The surface covered by this binder is mostly helical, with an adjoining loop, and mixes nonpolar, polar and charged side chains. It belongs to EutT, the ethanolamine utilization cob(I)yrinic acid a,c-diamide adenosyltransferase of Gammaproteobacteria.

The target sequence is: QIELAEPWRPWLADIRSRLGNIMRADALGEPLGCQAIVGLSDEDLHRLSHQPLRYLDHDHLVPEASHGRDAALLNLLRTKVRETETVAAQVFITRSFEVLRPDILQALNRLSSTVYVMMILSVTKQPLTVKQIQQRLGETQ

The binder, a 115-residue nanobody, starts as: QLQLVESGGGLVQAGGSMRLSCAASRNIAFFFMGWHRQAPGKQRELVAKIVRGVTNYADSVKGRFTISRDNTKNTVYLQMNSLKVEDTAVYYCAAVDLIILPSYWGQGTQVTVSS

In silico complex, binder last:
């Protein structure tokens, strides 16, 4: 329900699609397949979110009011995704600490990582394009 | 990965109190943490769990036990009050990494409640 600027439309569309597929997989008891977000895999998103200085030219971000409207809205979205992740963990981690739906839990965690990457890009003066990000990820393999 | 080391166990009289500690080898902010116990001849059972400040307890310990954690010390605690003989067990610290989803277990600490 949050409206963001035009550069974020493809990201938000893929995020919405992932949420819908998670809801369907849960409701129908079906496996959740792999889904890239703007061409970035879950592994890519994990690497970006944990090493933002290396791949995004920006160190880890502590949200501030000076970061602007888009960063604030993205932080709100990230909070909602993290709340959802917490509820899902309580449902899908059994009393013996076994994980029932690792596909769903991982998909939600990577969604939180996705929003964090968007936040970093939103406050970067010269943000990298997805192509430039993909090139950097390939250089470290 | 993650190493979990329990401490604080021992012998205590019924009605007494004891606090168990679980020291983690790394940051646990993104871990689903819990305490389990196994009495002689019984299956291991969940005692308490905590994720992002949300706690949950087995009915048999509710009101008597409190799970908490200190992320600055990478430590999870179990405060056990009003101890009963039936609380005698080996207590295990357990964790699930919410990012990559493996589970980890400590080696356990013995708690013996004497009447």
């Amino acid at each position: 329900q949050i409206e963001l600027a035009e550069p974020w439309r493809p990201w938000l569309a893929d995020i919405r699609s992932r949420l819908g597929n998670i809801m369907r997989a849960d409701a129908l008891g079906e496996p959740l397949g792999c889904q890239a977000i703007v061409g970035l895999s879950d592994e890519d998103l994990h690497r970006l979110s944990h090493q933002p200085l290396r791949y995004l030219d920006h160190d880890h971000l502590v949200p501030e009011a000076s970061h602007g409207r888009d960063a604030a809205l993205l932080n709100l979205l990230r909070t909602k995704v993290r709340e959802t992740e917490t509820v899902a963990a309580q449902v899908f981690i059994t009393r013996s600490f076994e994980v029932l739906r690792p596909d769903i839990l991982q998909a939600l965690n990577r969604l939180s990582s996705t929003v964090y990457v968007m936040m970093i890009l939103s406050v970067t003066k010269q943000p990298l394009t997805v192509k430039q990000i993909q090139q950097r990820l390939g250089e470290t393999q | 990965q993650l190493q979990l080391v329990e401490s604080g166990g021992g012998l205590v009289q019924a009605g007494g109190s004891m606090r168990l500690s679980c020291a983690a080898s790394r940051n646990i902010a993104f871990f689903f943490m819990g305490w389990h116990r196994q009495a002689p001849g019984k299956q291991r059972e969940l005692v308490a769990k905590i994720v992002r400040g949300v706690t949950n307890y087995a009915d048999s310990v509710k009101g008597r036990f409190t799970i908490s954690r200190d992320n600055t010390k990478n430590t999870v605690y179990l405060q056990m009050n009003s101890l009963k003989v039936e609380d005698t067990a080996v207590y295990y610290c357990a964790a699930v990494d919410l990012i990559i989803l493996p589970s980890y277990w400590g080696q356990g600490t013995q708690v013996t409640v004497s009447s």

Numbering runs sequentially along each chain and follows no antibody scheme. All structures and binding effects here are model predictions, so experiments might show something different. Each candidate is a mutation of the best design so far, called the reference.

Following R52Y in CDR2, how does the binder compare with the reference?

It is predicted to bind comparably, so the starting design stays the reference. Binder Arg52 hydrogen-bonds to target Thr86 but lies near the like charge of target Arg82. Tyrosine only grazes target Glu85 and Thr86, and relief from repulsion may offset the lost bond.

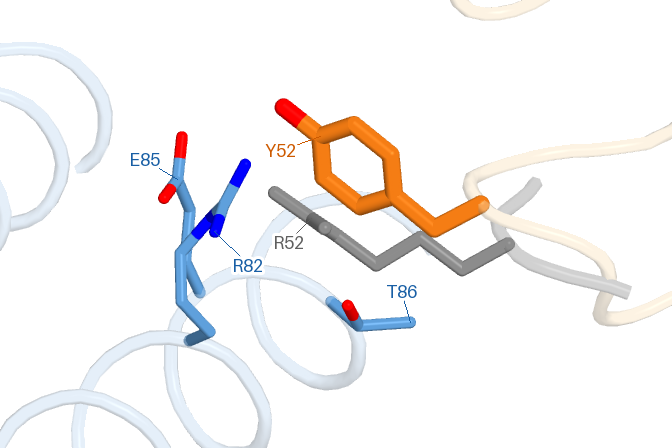
R52Y, with the old side chain in gray, the new one in orange, and target Arg82, Glu85 and Thr86 in blue. Only one of the repeated predictions is pictured each time, with dashes for its possible hydrogen bonds; the discussion ignores those that don't recur across predictions.

Is binding increased, decreased or unchanged by R52S?

Predicted binding is essentially unchanged, and the mutation is not kept. The small serine hardly reaches target Thr86, while binder Phe30 settles against target Arg82. In this reference, a long side chain at position 52 seems dispensable.

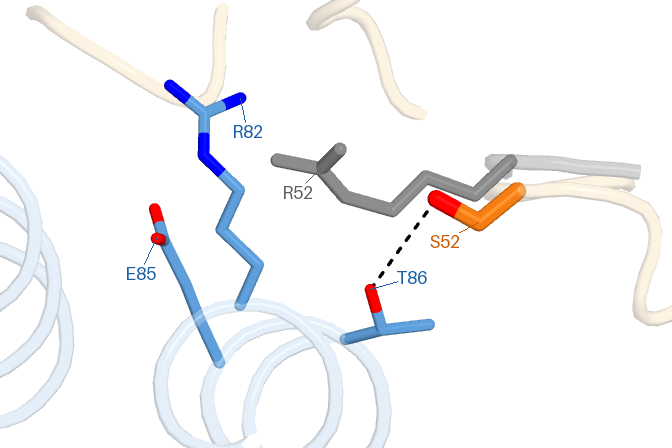
R52S beside target Arg82, Glu85 and Thr86.

How would R52F change the binder's engagement with the target?

It leaves modelled engagement about the same, so Arg52 stays. Phenylalanine rests against target Arg82 and Thr86, and binder Phe30 also meets Arg82. These contacts apparently do no more than replace what arginine provides.

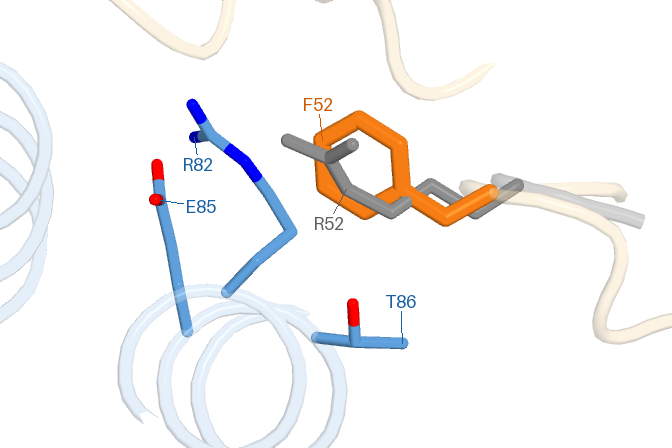
R52F with target Arg82, Glu85 and Thr86.

Is I99D, in CDR3, favourable or unfavourable for binding?

It is predicted to be highly favourable, and this candidate becomes the reference. Binder Ile99 only skims a polar patch of target His46, His50, Gln106, Asn109 and Arg110. Aspartate hydrogen-bonds to both histidines and makes a salt bridge and a backbone hydrogen bond with Arg110. Binder Leu98 also gains a backbone hydrogen bond to target Asn109. A carboxylate probably suits this cluster of donors and positive charge far better than a hydrocarbon does.

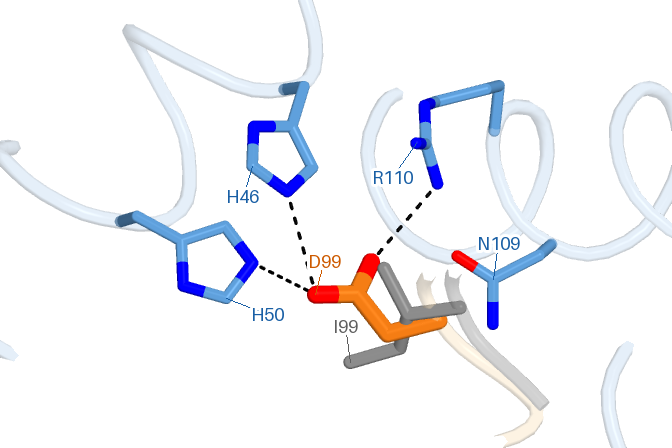
I99D among target His46, His50, Asn109 and Arg110.

Following F30N in CDR1, how does binding compare with the reference?

The candidate is predicted to bind better, and F30N is carried forward with I99D. Binder Phe30 leans on target Arg82, whereas asparagine only brushes Arg82 and Asn109. Elsewhere, binder Arg52 gains a hydrogen bond to the backbone of target Arg82, and binder Asn56 gains one to target Gln90. Removing the ring may let CDR2 settle more closely.

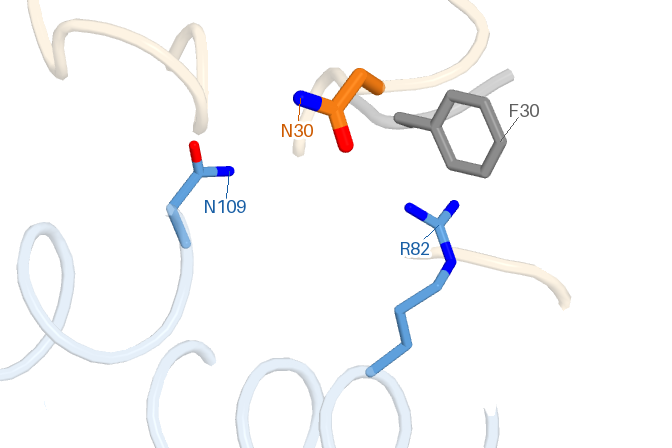
F30N near target Arg82 and Asn109.

Does F32T, also in CDR1, increase binding, decrease it or leave it unchanged?

It greatly decreases predicted binding and is discarded. Binder Phe32 spans target Ala89, Gln90, Ile93 and Phe97. Threonine holds only Ile93 and Phe97, and binder Asn56 loses its bond to Gln90. This largely nonpolar surface seems to need the reach of the ring.

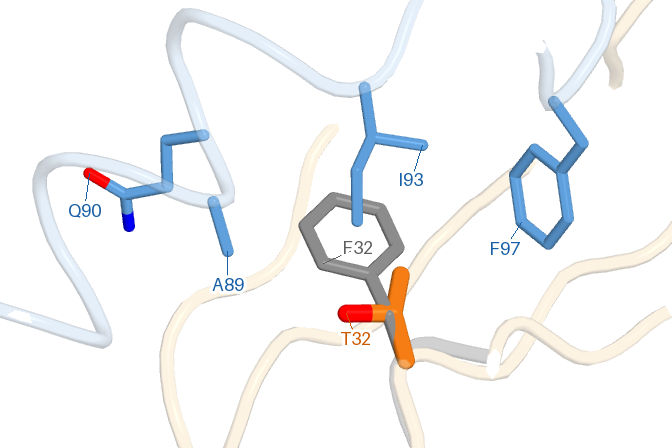
F32T facing target Ala89, Gln90, Ile93 and Phe97.

What would L101D, in CDR3, do to engagement?

It sharply weakens modelled engagement, so Leu101 stays. The leucine nestles against target Val99, Pro102 and Leu105, while aspartate finds no lasting partner. Binder Phe32 and Asn56 also lose target Gln90, and binder Asp99 loses its bond to target His46. A charge facing this hydrophobic patch probably unsettles the wider interface.

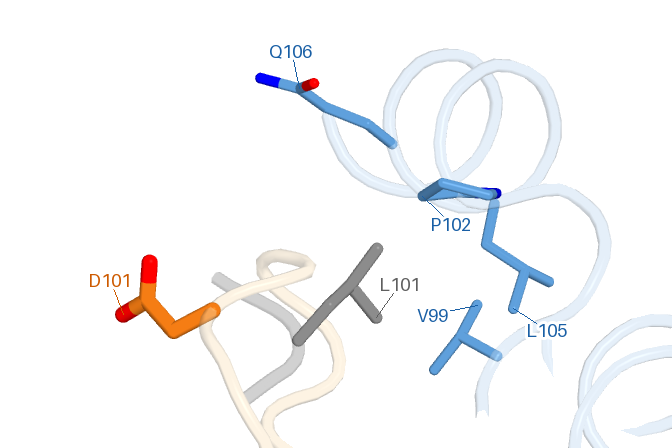
L101D with target Val99, Pro102, Leu105 and Gln106.

Is G34Y, in CDR1, favourable or unfavourable?

It is predicted to be very unfavourable and is dropped. Binder Gly34 scarcely meets target Phe97. Tyrosine presses against it, and binder Leu98 and Leu101 add contacts too. However, binder Phe32 loses target Gln90 and Phe97, and binder Val96 loses target Ile93. Glycine likely leaves room that the neighbouring side chains need to fit together.

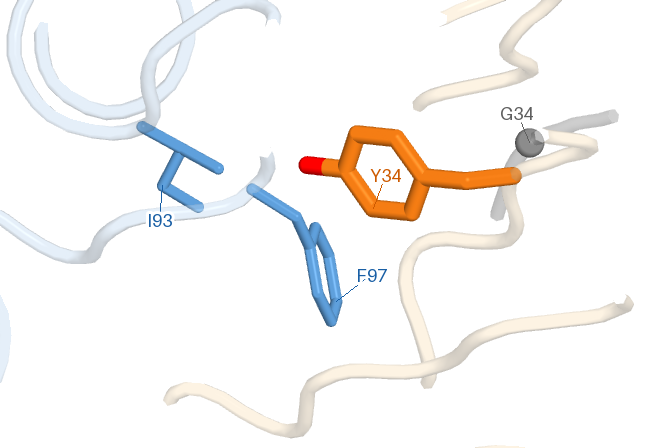
G34Y beside target Ile93 and Phe97.

With D99W, how does the binder compare with the reference?

It is expected to bind far worse, so Asp99 remains. Tryptophan lies against target His46, hydrogen-bonds to target Asn109 and keeps the backbone bond to target Arg110. The salt bridge and the hydrogen bond to His46 disappear, as does the bond from binder Leu98 to Asn109. Bulk appears to be a poor substitute for charge here.

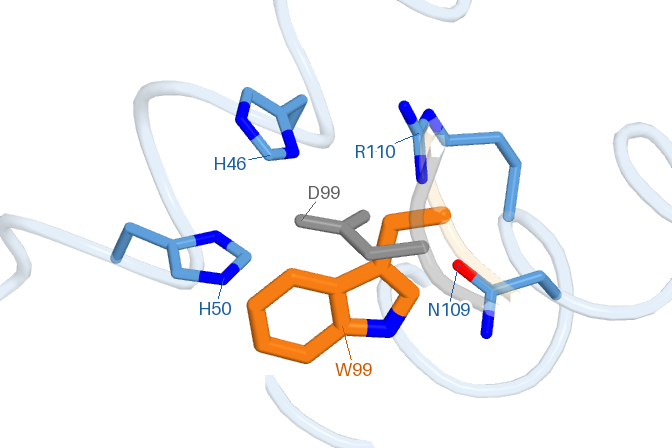
D99W among target His46, His50, Asn109 and Arg110.

Is binding increased, decreased or unchanged after R52K?

Predicted binding is decreased, and the reference stands. By now binder Arg52 lies along target Arg82, bonds to its backbone and forms a salt bridge with target Glu85. Lysine loses these interactions yet remains near the like charge of Arg82, which suggests that the guanidinium group offers more than positive charge alone.

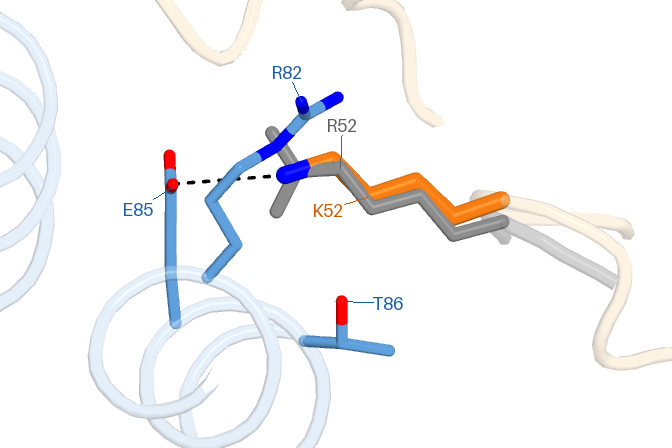
R52K near target Arg82, Glu85 and Thr86.

How would D99L alter engagement with the target?

It weakens computed engagement and is not kept. Leucine preserves the backbone bond to target Arg110 but cannot form the salt bridge or the hydrogen bond to target His46. Binder Leu98 loses its bond to target Asn109, and binder Arg52 no longer rests on target Arg82. As with isoleucine and tryptophan, the missing carboxylate is the likely cause.

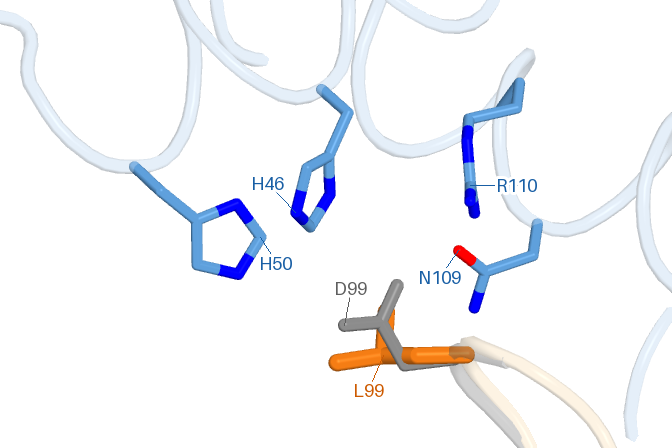
D99L with target His46, His50, Asn109 and Arg110.

Is V51L, in CDR2, favourable or unfavourable for binding?

Neither; it looks neutral in the prediction, and Val51 stays. Valine contacts target Thr86 and Gln90, while leucine keeps only Thr86. The contact with Gln90 from this position seems to matter little.

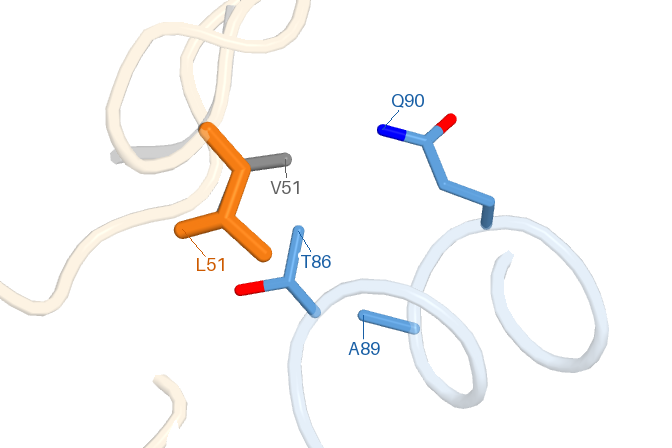
V51L facing target Thr86, Ala89 and Gln90.

Following R52M, how does the candidate compare with the reference?

It is predicted to bind worse and is set aside. Methionine only grazes target Arg82 and Thr86, giving up the bond to the Arg82 backbone and the salt bridge with target Glu85. The neutral replacements of binder Arg52 all precede I99D and F30N, so arginine may matter only once it makes these interactions.

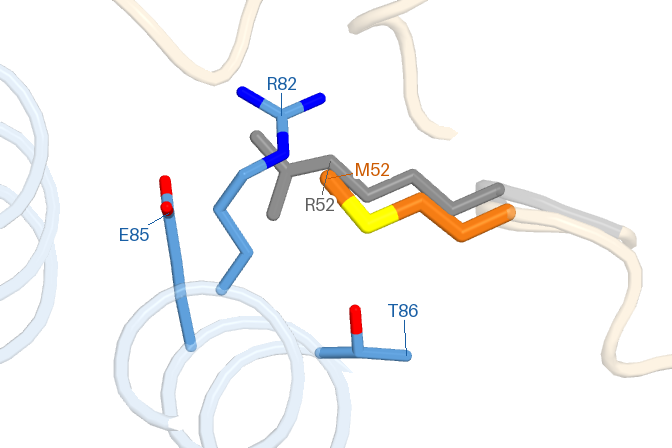
R52M beside target Arg82, Glu85 and Thr86.

Does I100D, in CDR3, raise binding, lower it or leave it unchanged?

It raises predicted binding, and this candidate becomes the reference. Binder Ile100 lightly brushes target Gln106 and Arg110, and aspartate brushes only Gln106, so the contacts do not explain the gain. An acid may simply suit an exposed position near the positive Arg110.

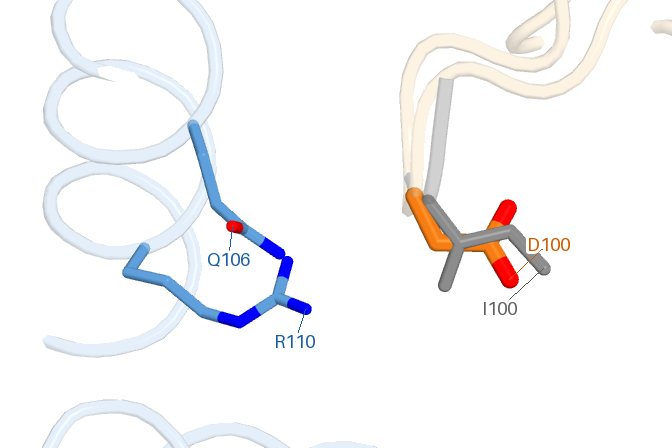
I100D near target Gln106 and Arg110.

How would N30Y change engagement?

It weakens modelled engagement, so Asn30 is retained. Asparagine hardly reaches target Arg82, whereas tyrosine rests on it and hydrogen-bonds to it. Yet binder Arg52 loses its bond to the Arg82 backbone, and binder Val54 loses target Thr86. As with phenylalanine, a ring here may compete with CDR2.

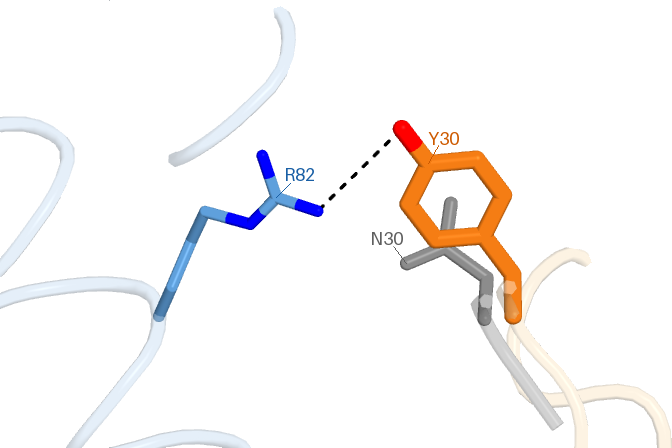
N30Y beside target Arg82.

Is V51I favourable or unfavourable?

Neither; predicted binding is about level, and the reference is unchanged. Like leucine, isoleucine keeps target Thr86 and loses target Gln90, while binder Lys49 gains contact with target Phe97. The position appears to tolerate a slightly larger aliphatic side chain without benefiting from it.

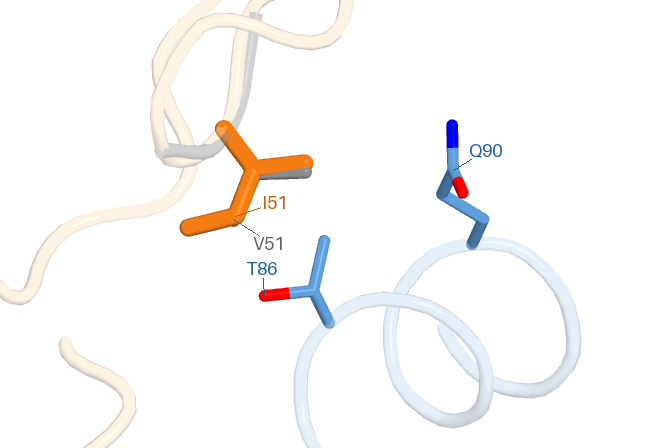
V51I with target Thr86 and Gln90.

Which design comes out best overall?

The one carrying F30N/I99D/I100D is predicted to bind far better than the start, with a confidently modelled interface.

Its sequence is: QLQLVESGGGLVQAGGSMRLSCAASRNIANFFMGWHRQAPGKQRELVAKIVRGVTNYADSVKGRFTISRDNTKNTVYLQMNSLKVEDTAVYYCAAVDLDDLPSYWGQGTQVTVSS

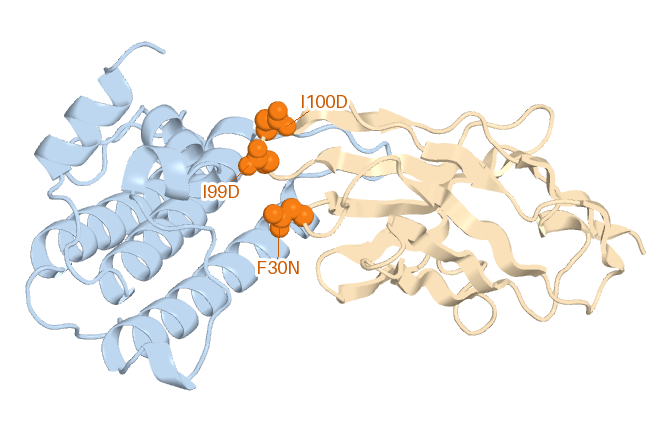
The whole final complex, with the target in pale blue, the binder in pale orange and the F30N/I99D/I100D side chains as orange spheres.

What does this target want from a binder?

The predictions favour a hydrophobic centre, with binder Phe32 across target Ala89, Gln90, Ile93 and Phe97, binder Leu101 against target Val99, Pro102 and Leu105, and binder Gly34 leaving room beside target Phe97. Binder His36, Leu46, Ala94 and Val96 also line the target loop around Arg95 and Phe97, though no candidate tests them.

Beside that centre, they favour aspartate at binder position 99. Its salt bridge with target Arg110 persists in the final model, although its histidine bonds do not. They also prefer aspartate at binder position 100, asparagine at 30 and, with Asn30 and Asp99 in place, arginine at 52 to reach target Glu85 and the Arg82 backbone. Valine, leucine and isoleucine serve about equally at binder position 51.

On the binder, the predictions argue against shrinking Phe32, putting an acid at 101, filling the space at 34, making 99 hydrophobic or placing an aromatic ring at 30, even when the new side chain adds contacts of its own.